# Nanobody replacements at a dehydratase surface

The nanobody covers a patch of a Pseudomonadota dehydratase where a helix, bearing both nonpolar and acidic side chains, lies between a proline-rich loop and a loop with exposed backbone. All structures and effects on binding here are computed, not measured, and reflect how a structure prediction model judges the interface.

Target sequence: MQFVIDPAHPCLPGHFPGHPIVPGVVLLDRVVEAIEADAGPLHGVRLPQVKFLQPLHPGEVARIELDGAAPRWRFRVMRDDVLLASGDVVAGGAP

Starting nanobody: EVQLVESGGGLVQAGGSLRLSCVASGILSEDGVNAWYRQPPGNERDWVATIIGESIDYADSVKGRFTVSRDNAKNTLYLQMNSLEPEDTATYYCWDLANRIWGQGTLVTVSS

Structure prediction before any mutation:
């Protein structure tokens, strides 16, 4: 799955001007959306072990790679061969 | 079901301080992602800050002036705003990624 954050994205103005960086929460929201596109709506989502390794700038093409299935996925956010972020998404309110 | 309620907004003079609270009706997870956004009058909602576990990130426009904290025992997210500027005038919203929900907002007006 690929996505691009538009330079005019509403959540970006806090990083303007000059060197805008896509906020980590925006990346994570896109990861959850990618999972929901296939697995349906999630609730009580936890994101253990999230790491942000490199920034994503608006206009750059990002790719989401997912492994696993409900209730636990592992994600990687990539720009070409560069790992930008990784972590887990755990669905459901199971204790 | 989690619901979020922001409070603490009001009118303040430039240079002043306010502390916003966002109280969740359910349990906020240690592994959860919470954020503050703001919507200036007549504009789109802007990202302000994110807390993920113990890590906090801020928009450049508020770094050094705003501080986010989370009290998981009280299910409350805080935004301490110092050195307020008229450009900080907005309705402030908290957001919980775990449940994909917004609060109703609290208005902050900074007069010059």
């Amino acid at each position: 799955m690929q996505f691009v954050i538009d330079p005019a994205h509403p959540c970006l103005p806090g990083h303007f001007p000059g060197h805008p960086i896509v906020p980590g929460v925006v990346l994570l929201d896109r990861v959850v959306e990618a999972i929901e596109a296939d697995a349906g709506p999630l609730h009580g989502v936890r994101l253990p072990q999230v790491k942000f390794l490199q920034p994503l700038h608006p206009g750059e093409v990002a790719r989401i790679e997912l492994d696993g299935a409900a209730p636990r996925w592992r994600f990687r956010v990539m720009r070409d061969d560069v790992l930008l972020a990784s972590g887990d998404v755990v669905a459901g309110g199971a204790p | 079901e989690v619901q979020l309620v922001e409070s603490g907004g009001g009118l303040v003079q430039a240079g002043g301080s306010l502390r916003l609270s966002c109280v969740a009706s359910g349990i906020l997870s240690e592994d959860g992602v919470n954020a503050w956004y703001r919507q200036p009058p007549g504009n789109e909602r802007d990202w302000v800050a994110t807390i993920i576990g113990e890590s906090i990130d801020y928009a450049d426009s508020v770094k050094g002036r705003f501080t986010v904290s989370r009290d998981n025992a009280k299910n409350t997210l805080y935004l301490q705003m110092n050195s307020l500027e008229p450009e900080d005038t907005a309705t402030y919203y908290c957001w919980d990624l775990a449940n994909r929900i917004w609060g109703q907002g609290t208005l902050v007006t900074v007069s010059s």

Numbering is sequential along each chain and follows no antibody scheme. Each variant is made from, and compared with, the best design so far, called the template.

## T to S at position 50, L to R at position 97

With S50 and R97, predicted affinity falls sharply, and no reliable pose emerges. In the template, binder T50 touches target V25, while binder L97 rests against target L28, D29 and L47. A charge may suit this largely nonpolar site poorly, though the two replacements are not separated.

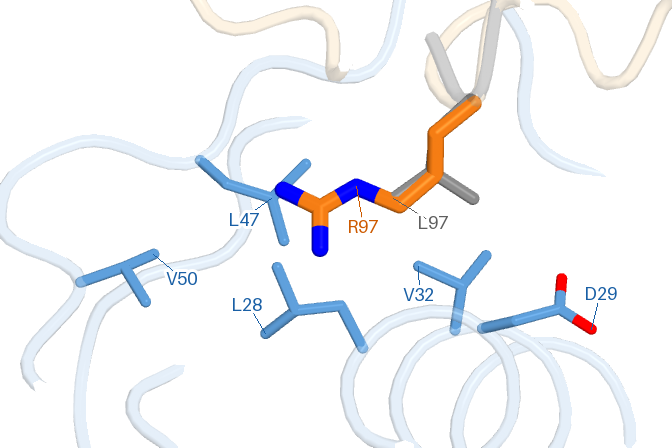
L to R at position 97, overlaid on the earlier pose, with the old side chain gray, the new orange, and target L28, D29 and L47 blue. These views use one predicted model apiece and draw its polar contacts as dashes; only those that persist from model to model count as bonds in the text.

## S to R at position 29

The R29 variant ranks about level with the template. Like serine, arginine lies against target R46. The pose shifts and binder Y37 leaves target C11, with no net benefit.

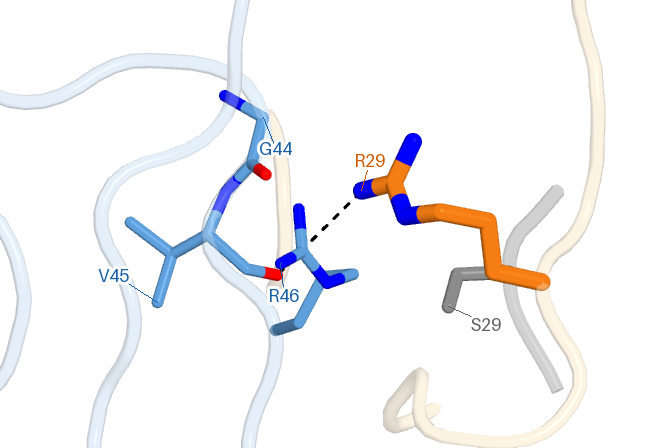
S to R at position 29, near target G44, V45 and R46.

## R to S at position 100

S100 alone ranks far worse and leaves the binder's placement uncertain. Binder R100 forms salt bridges with target D29, E33 and E36, and a short, neutral serine presumably cannot engage this acidic stretch.

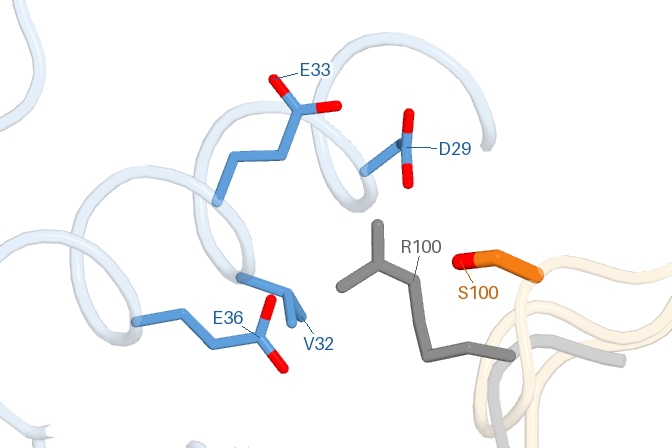
R to S at position 100, near target D29, E33 and E36.

## S to T at position 55

T55 leaves predicted affinity essentially unchanged. Neither side chain touches the target steadily. Binder R100 trades its bridges to target D29 and E33 for a hydrogen bond to the target L42 backbone, suggesting that those two bridges are replaceable.

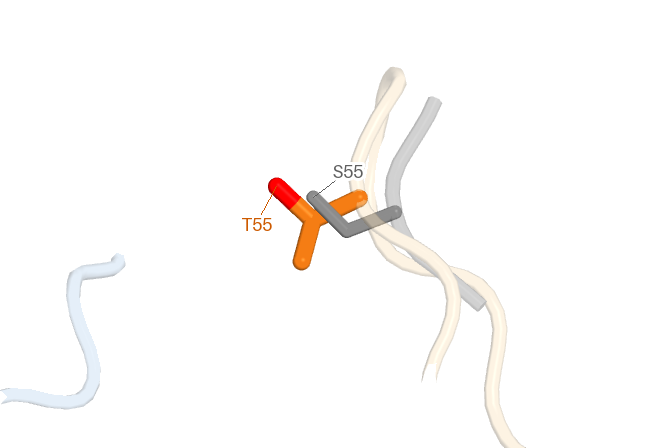
S to T at position 55, with no target residue close enough to draw.

## A to I at position 35, R to P at position 100

Together, I35 and P100 bring a large fall in predicted affinity, with no dependable pose. Binder A35 only grazes target V25. Proline removes the charge of binder R100 and constrains the backbone, a likely cause, although isoleucine may contribute.

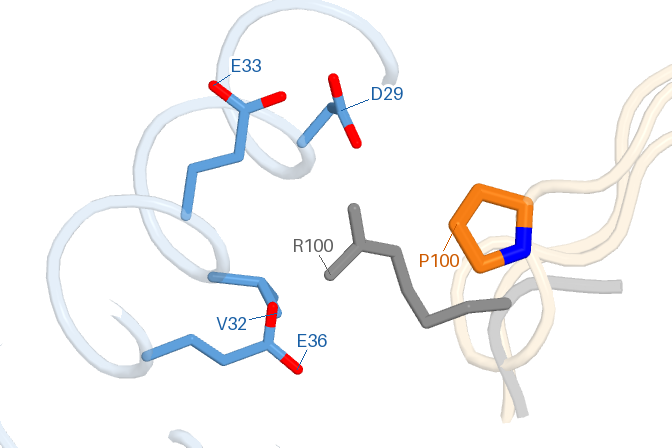
R to P at position 100, near target D29, E33 and E36.

## S to R at position 29, I to F at position 52

This pair ranks much like the template. Binder R29 sits near the like charge of target R46. The new phenylalanine contacts target V50 and F52, whereas isoleucine contacts target L28 and F52. Binder V33 loses target V25, and binder R100 again loses two bridges, without evident cost.

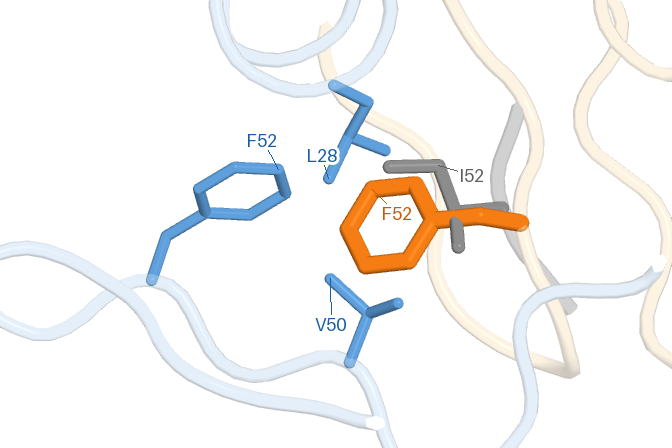
I to F at position 52, near target L28, V50 and F52.

## G to L at position 32

Predicted affinity rises with L32, and this variant becomes the template. Glycine makes no steady contact, but leucine lies against target R46, whose hydrocarbon stem can accept a nonpolar neighbor. The pose shifts: binder Y37 moves from target C11 to P13, and binder D46 hydrogen-bonds to target H15. These gains plausibly outweigh binder S29 leaving target R46 and binder R100 losing target D29.

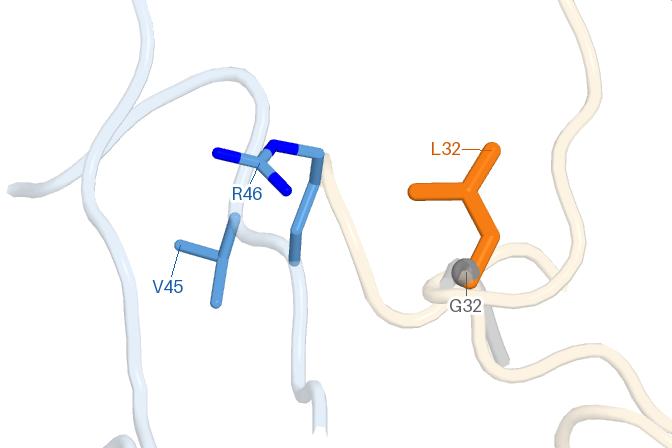
G to L at position 32, near target V45 and R46.

## A to E at position 98

The E98 variant ranks far worse and cannot be placed reliably. Binder A98 fits against target G44 and V45 and pairs with them through backbone hydrogen bonds. A longer, charged side chain probably disrupts that close approach.

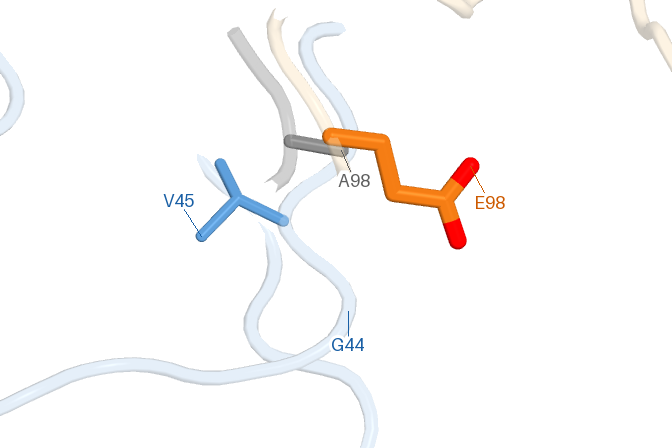
A to E at position 98, near target G44 and V45.

## L to I at position 28, L to Y at position 32, I to L at position 56

Predicted affinity holds steady with these three replacements, so the template stays. Binder positions 28 and 56 make no lasting contact before or after. Tyrosine keeps target R46 and adds target V45, apparently offering no advantage over leucine.

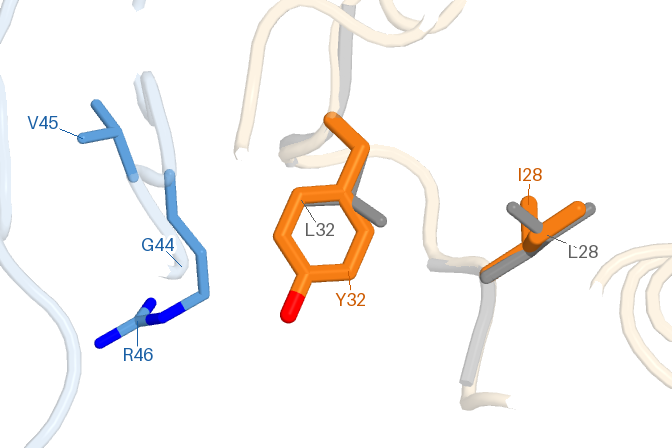
L to Y at position 32 and L to I at position 28, with target G44, V45 and R46.

## D to S at position 31, L to F at position 97

Combining S31 and F97 ranks worse. Binder D31 forms a salt bridge with target R46, touches P48 and pairs with the L47 backbone, whereas serine only brushes these target residues. Binder F97 reaches more of the target than leucine does, adding V25, V32 and L47, but binder V33 and A35 lose contacts. Either the missing polar bonds or crowding by the ring could explain the decline.

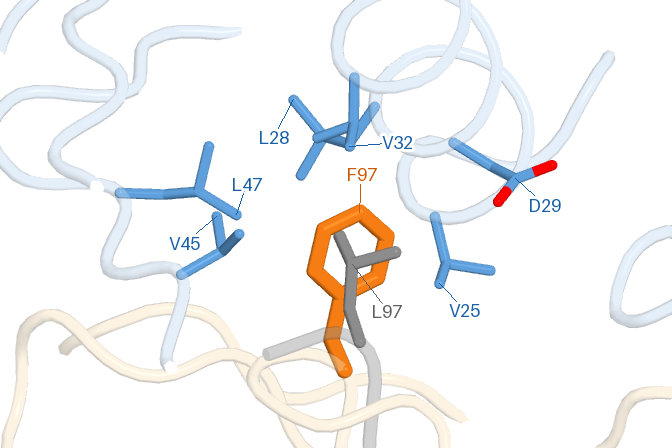
L to F at position 97, near target V25, L28, D29, V32 and L47.

## D to E at position 31, L to R at position 97, A to V at position 98

Predicted affinity falls steeply with E31, R97 and V98, and the pose is unresolved. The replacements lengthen the acid facing target R46, put a charge beside target L28, and add branching against target G44 and V45. Any of them could be responsible.

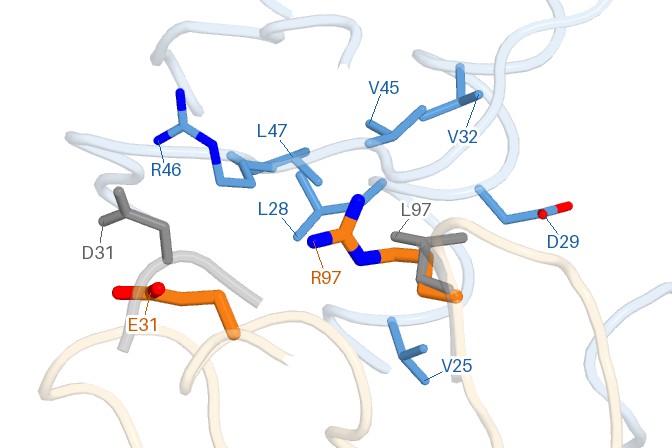
L to R at position 97 and D to E at position 31, overlaid on the earlier pose near target L28, D29 and R46.

## I to L at position 52, S to N at position 55, D to E at position 57

This variant ranks better, and L52, N55 and E57 all enter the template. Binder L52 keeps target V50 but gives up target L28 and F52. Two previously unengaged binder positions now reach the surface: N55 hydrogen-bonds to the target V50 backbone and touches target F52, while E57 bonds to the target G24 backbone and touches target P23. Longer polar side chains may supply the needed reach, but no replacement is tested alone.

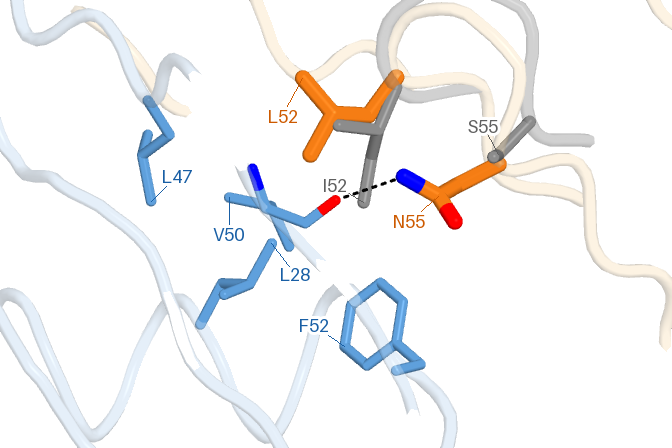
I to L at position 52 and S to N at position 55, near target L28, V50 and F52.

## V to L at position 33

L33 makes little difference to the ranking and is not adopted. Leucine keeps valine's contact with target V25 and adds target L47, which binder L52 also reaches. This extra packing seems insufficient by itself.

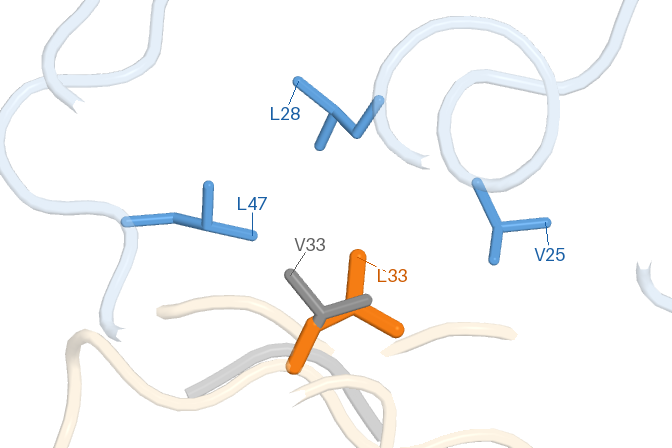
V to L at position 33, near target V25, L28 and L47.

## L to F at position 32, L to K at position 97

With F32 and K97, the design ranks far worse. Binder F32 still touches target R46, while K97 exchanges leucine's packing on target L28 and D29 for a salt bridge with the latter. The pose shifts, and binder V33, W47 and A98 lose contacts as L52 and E57 gain others. The salt bridge appears to be a poor substitute for nonpolar packing, though phenylalanine may share the blame.

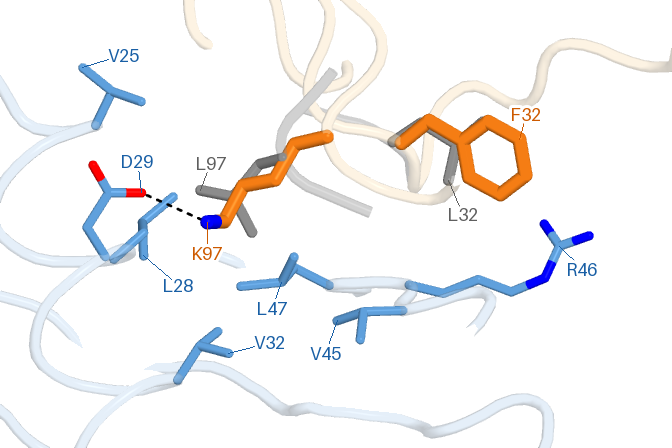
L to K at position 97 and L to F at position 32, near target L28, D29 and R46.

## A to M at position 35, T to S at position 50, Y to L at position 58

A large fall in predicted affinity accompanies M35, S50 and L58. Methionine presses against target P13 and V25, serine keeps target V25, and binder position 58 still only skims target H19. Binder N55 loses its backbone bond to target V50, while E57 gains one to target V25. Crowding by methionine is possible, but the contacts do not explain so large a loss.

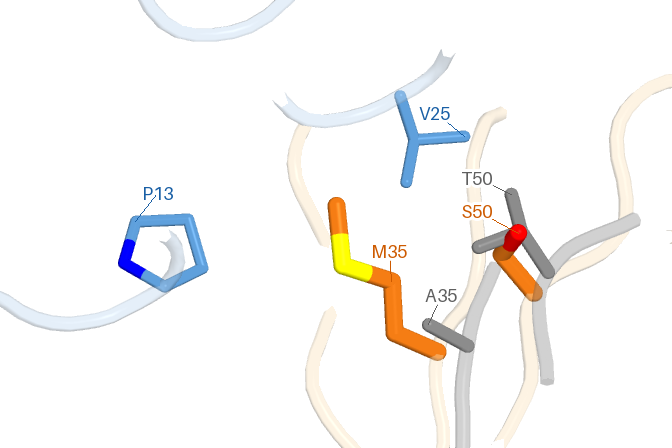
A to M at position 35 and T to S at position 50, near target P13 and V25.

## E to L at position 57, L to R at position 97

The variant with L57 and R97 ranks far worse and has no trustworthy pose. Leucine cannot make glutamate's hydrogen bond to target G24, and arginine again brings charge toward target L28. Both may hurt.

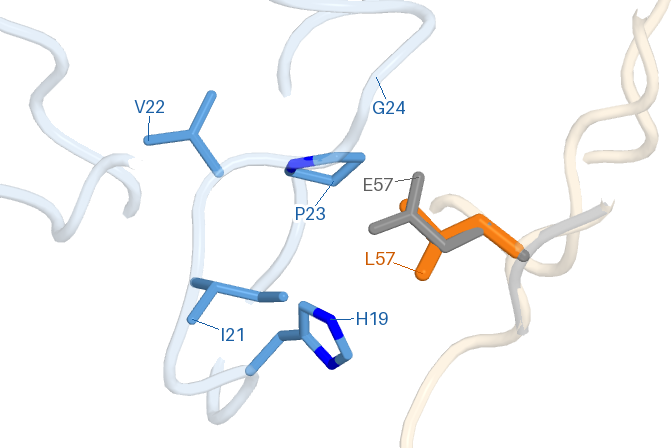
E to L at position 57, overlaid on the earlier pose near target P23 and G24.

## V to I at position 33, A to I at position 98, R to H at position 100

Predicted affinity falls heavily with I33, I98 and H100, and no clear placement results. Binder position 33 grows beside target V25. More probably, bulk at binder position 98 disturbs the pairing with target G44 and V45, and the shorter, mostly neutral histidine cannot replace arginine's bridge to target E36.

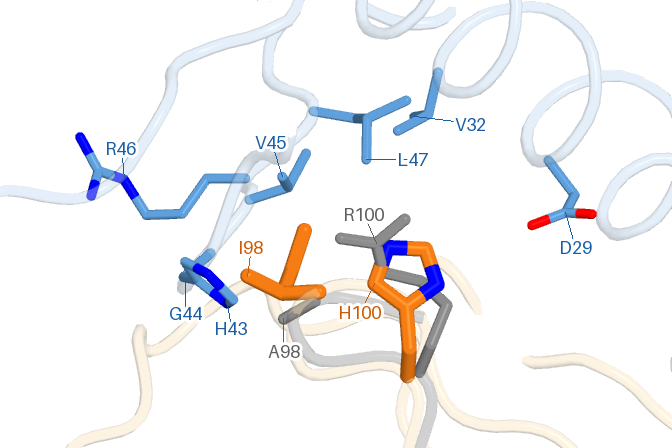
A to I at position 98 and R to H at position 100, overlaid on the earlier pose near target V32, G44 and V45.

## V to L at position 33, N to L at position 34

With L33 and L34 together, predicted affinity rises, and both are kept. Binder L33 extends from target V25 to L28 and L47. Binder L52 and L97 also gain target L47, and binder W95 gains target V25. Binder position 34 has no steady target contact in either form. Since L33 alone is neutral, L34 probably helps indirectly, perhaps by settling the loop, and may or may not need L33.

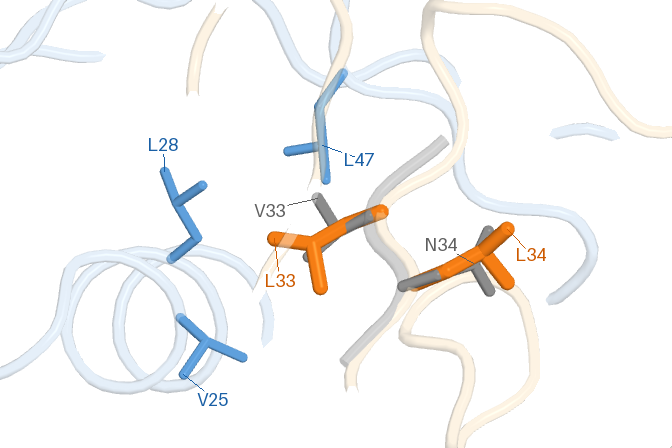
V to L at position 33 and N to L at position 34, with target V25, L28 and L47.

## The final design

This last variant is the best overall and ranks far better than the start, with a confidently predicted interface. It carries the new binder residues L32, L33, L34, L52, N55 and E57.

Final sequence: EVQLVESGGGLVQAGGSLRLSCVASGILSEDLLLAWYRQPPGNERDWVATILGENIEYADSVKGRFTVSRDNAKNTLYLQMNSLEPEDTATYYCWDLANRIWGQGTLVTVSS

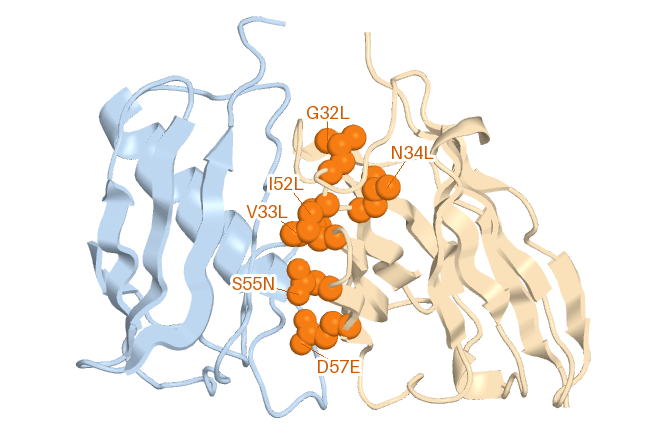
The final complex, with the target pale blue, the binder pale orange, and side chains that differ from the start as orange spheres.

The predictions favor a nonpolar center, with binder L33, T50, L52, W95 and L97 covering target V25, L28, L47 and V50. Around it, they favor an acidic D31 and a sizeable side chain such as L32 against target R46, a small A98 beside the target G44 and V45 backbone, and a positive R100 facing target E36. Binder N55 and E57 add hydrogen bonds to the target backbone, while framework Y37, E44, D46 and W47 hold the proline-rich loop.

The predictions argue most directly against losing the arginine at binder position 100 or placing glutamate at 98. Combined replacements also caution against a positive charge at binder position 97, branched side chains at 98, bulk at 35 and the loss of aspartate at 31, even where the change adds contacts.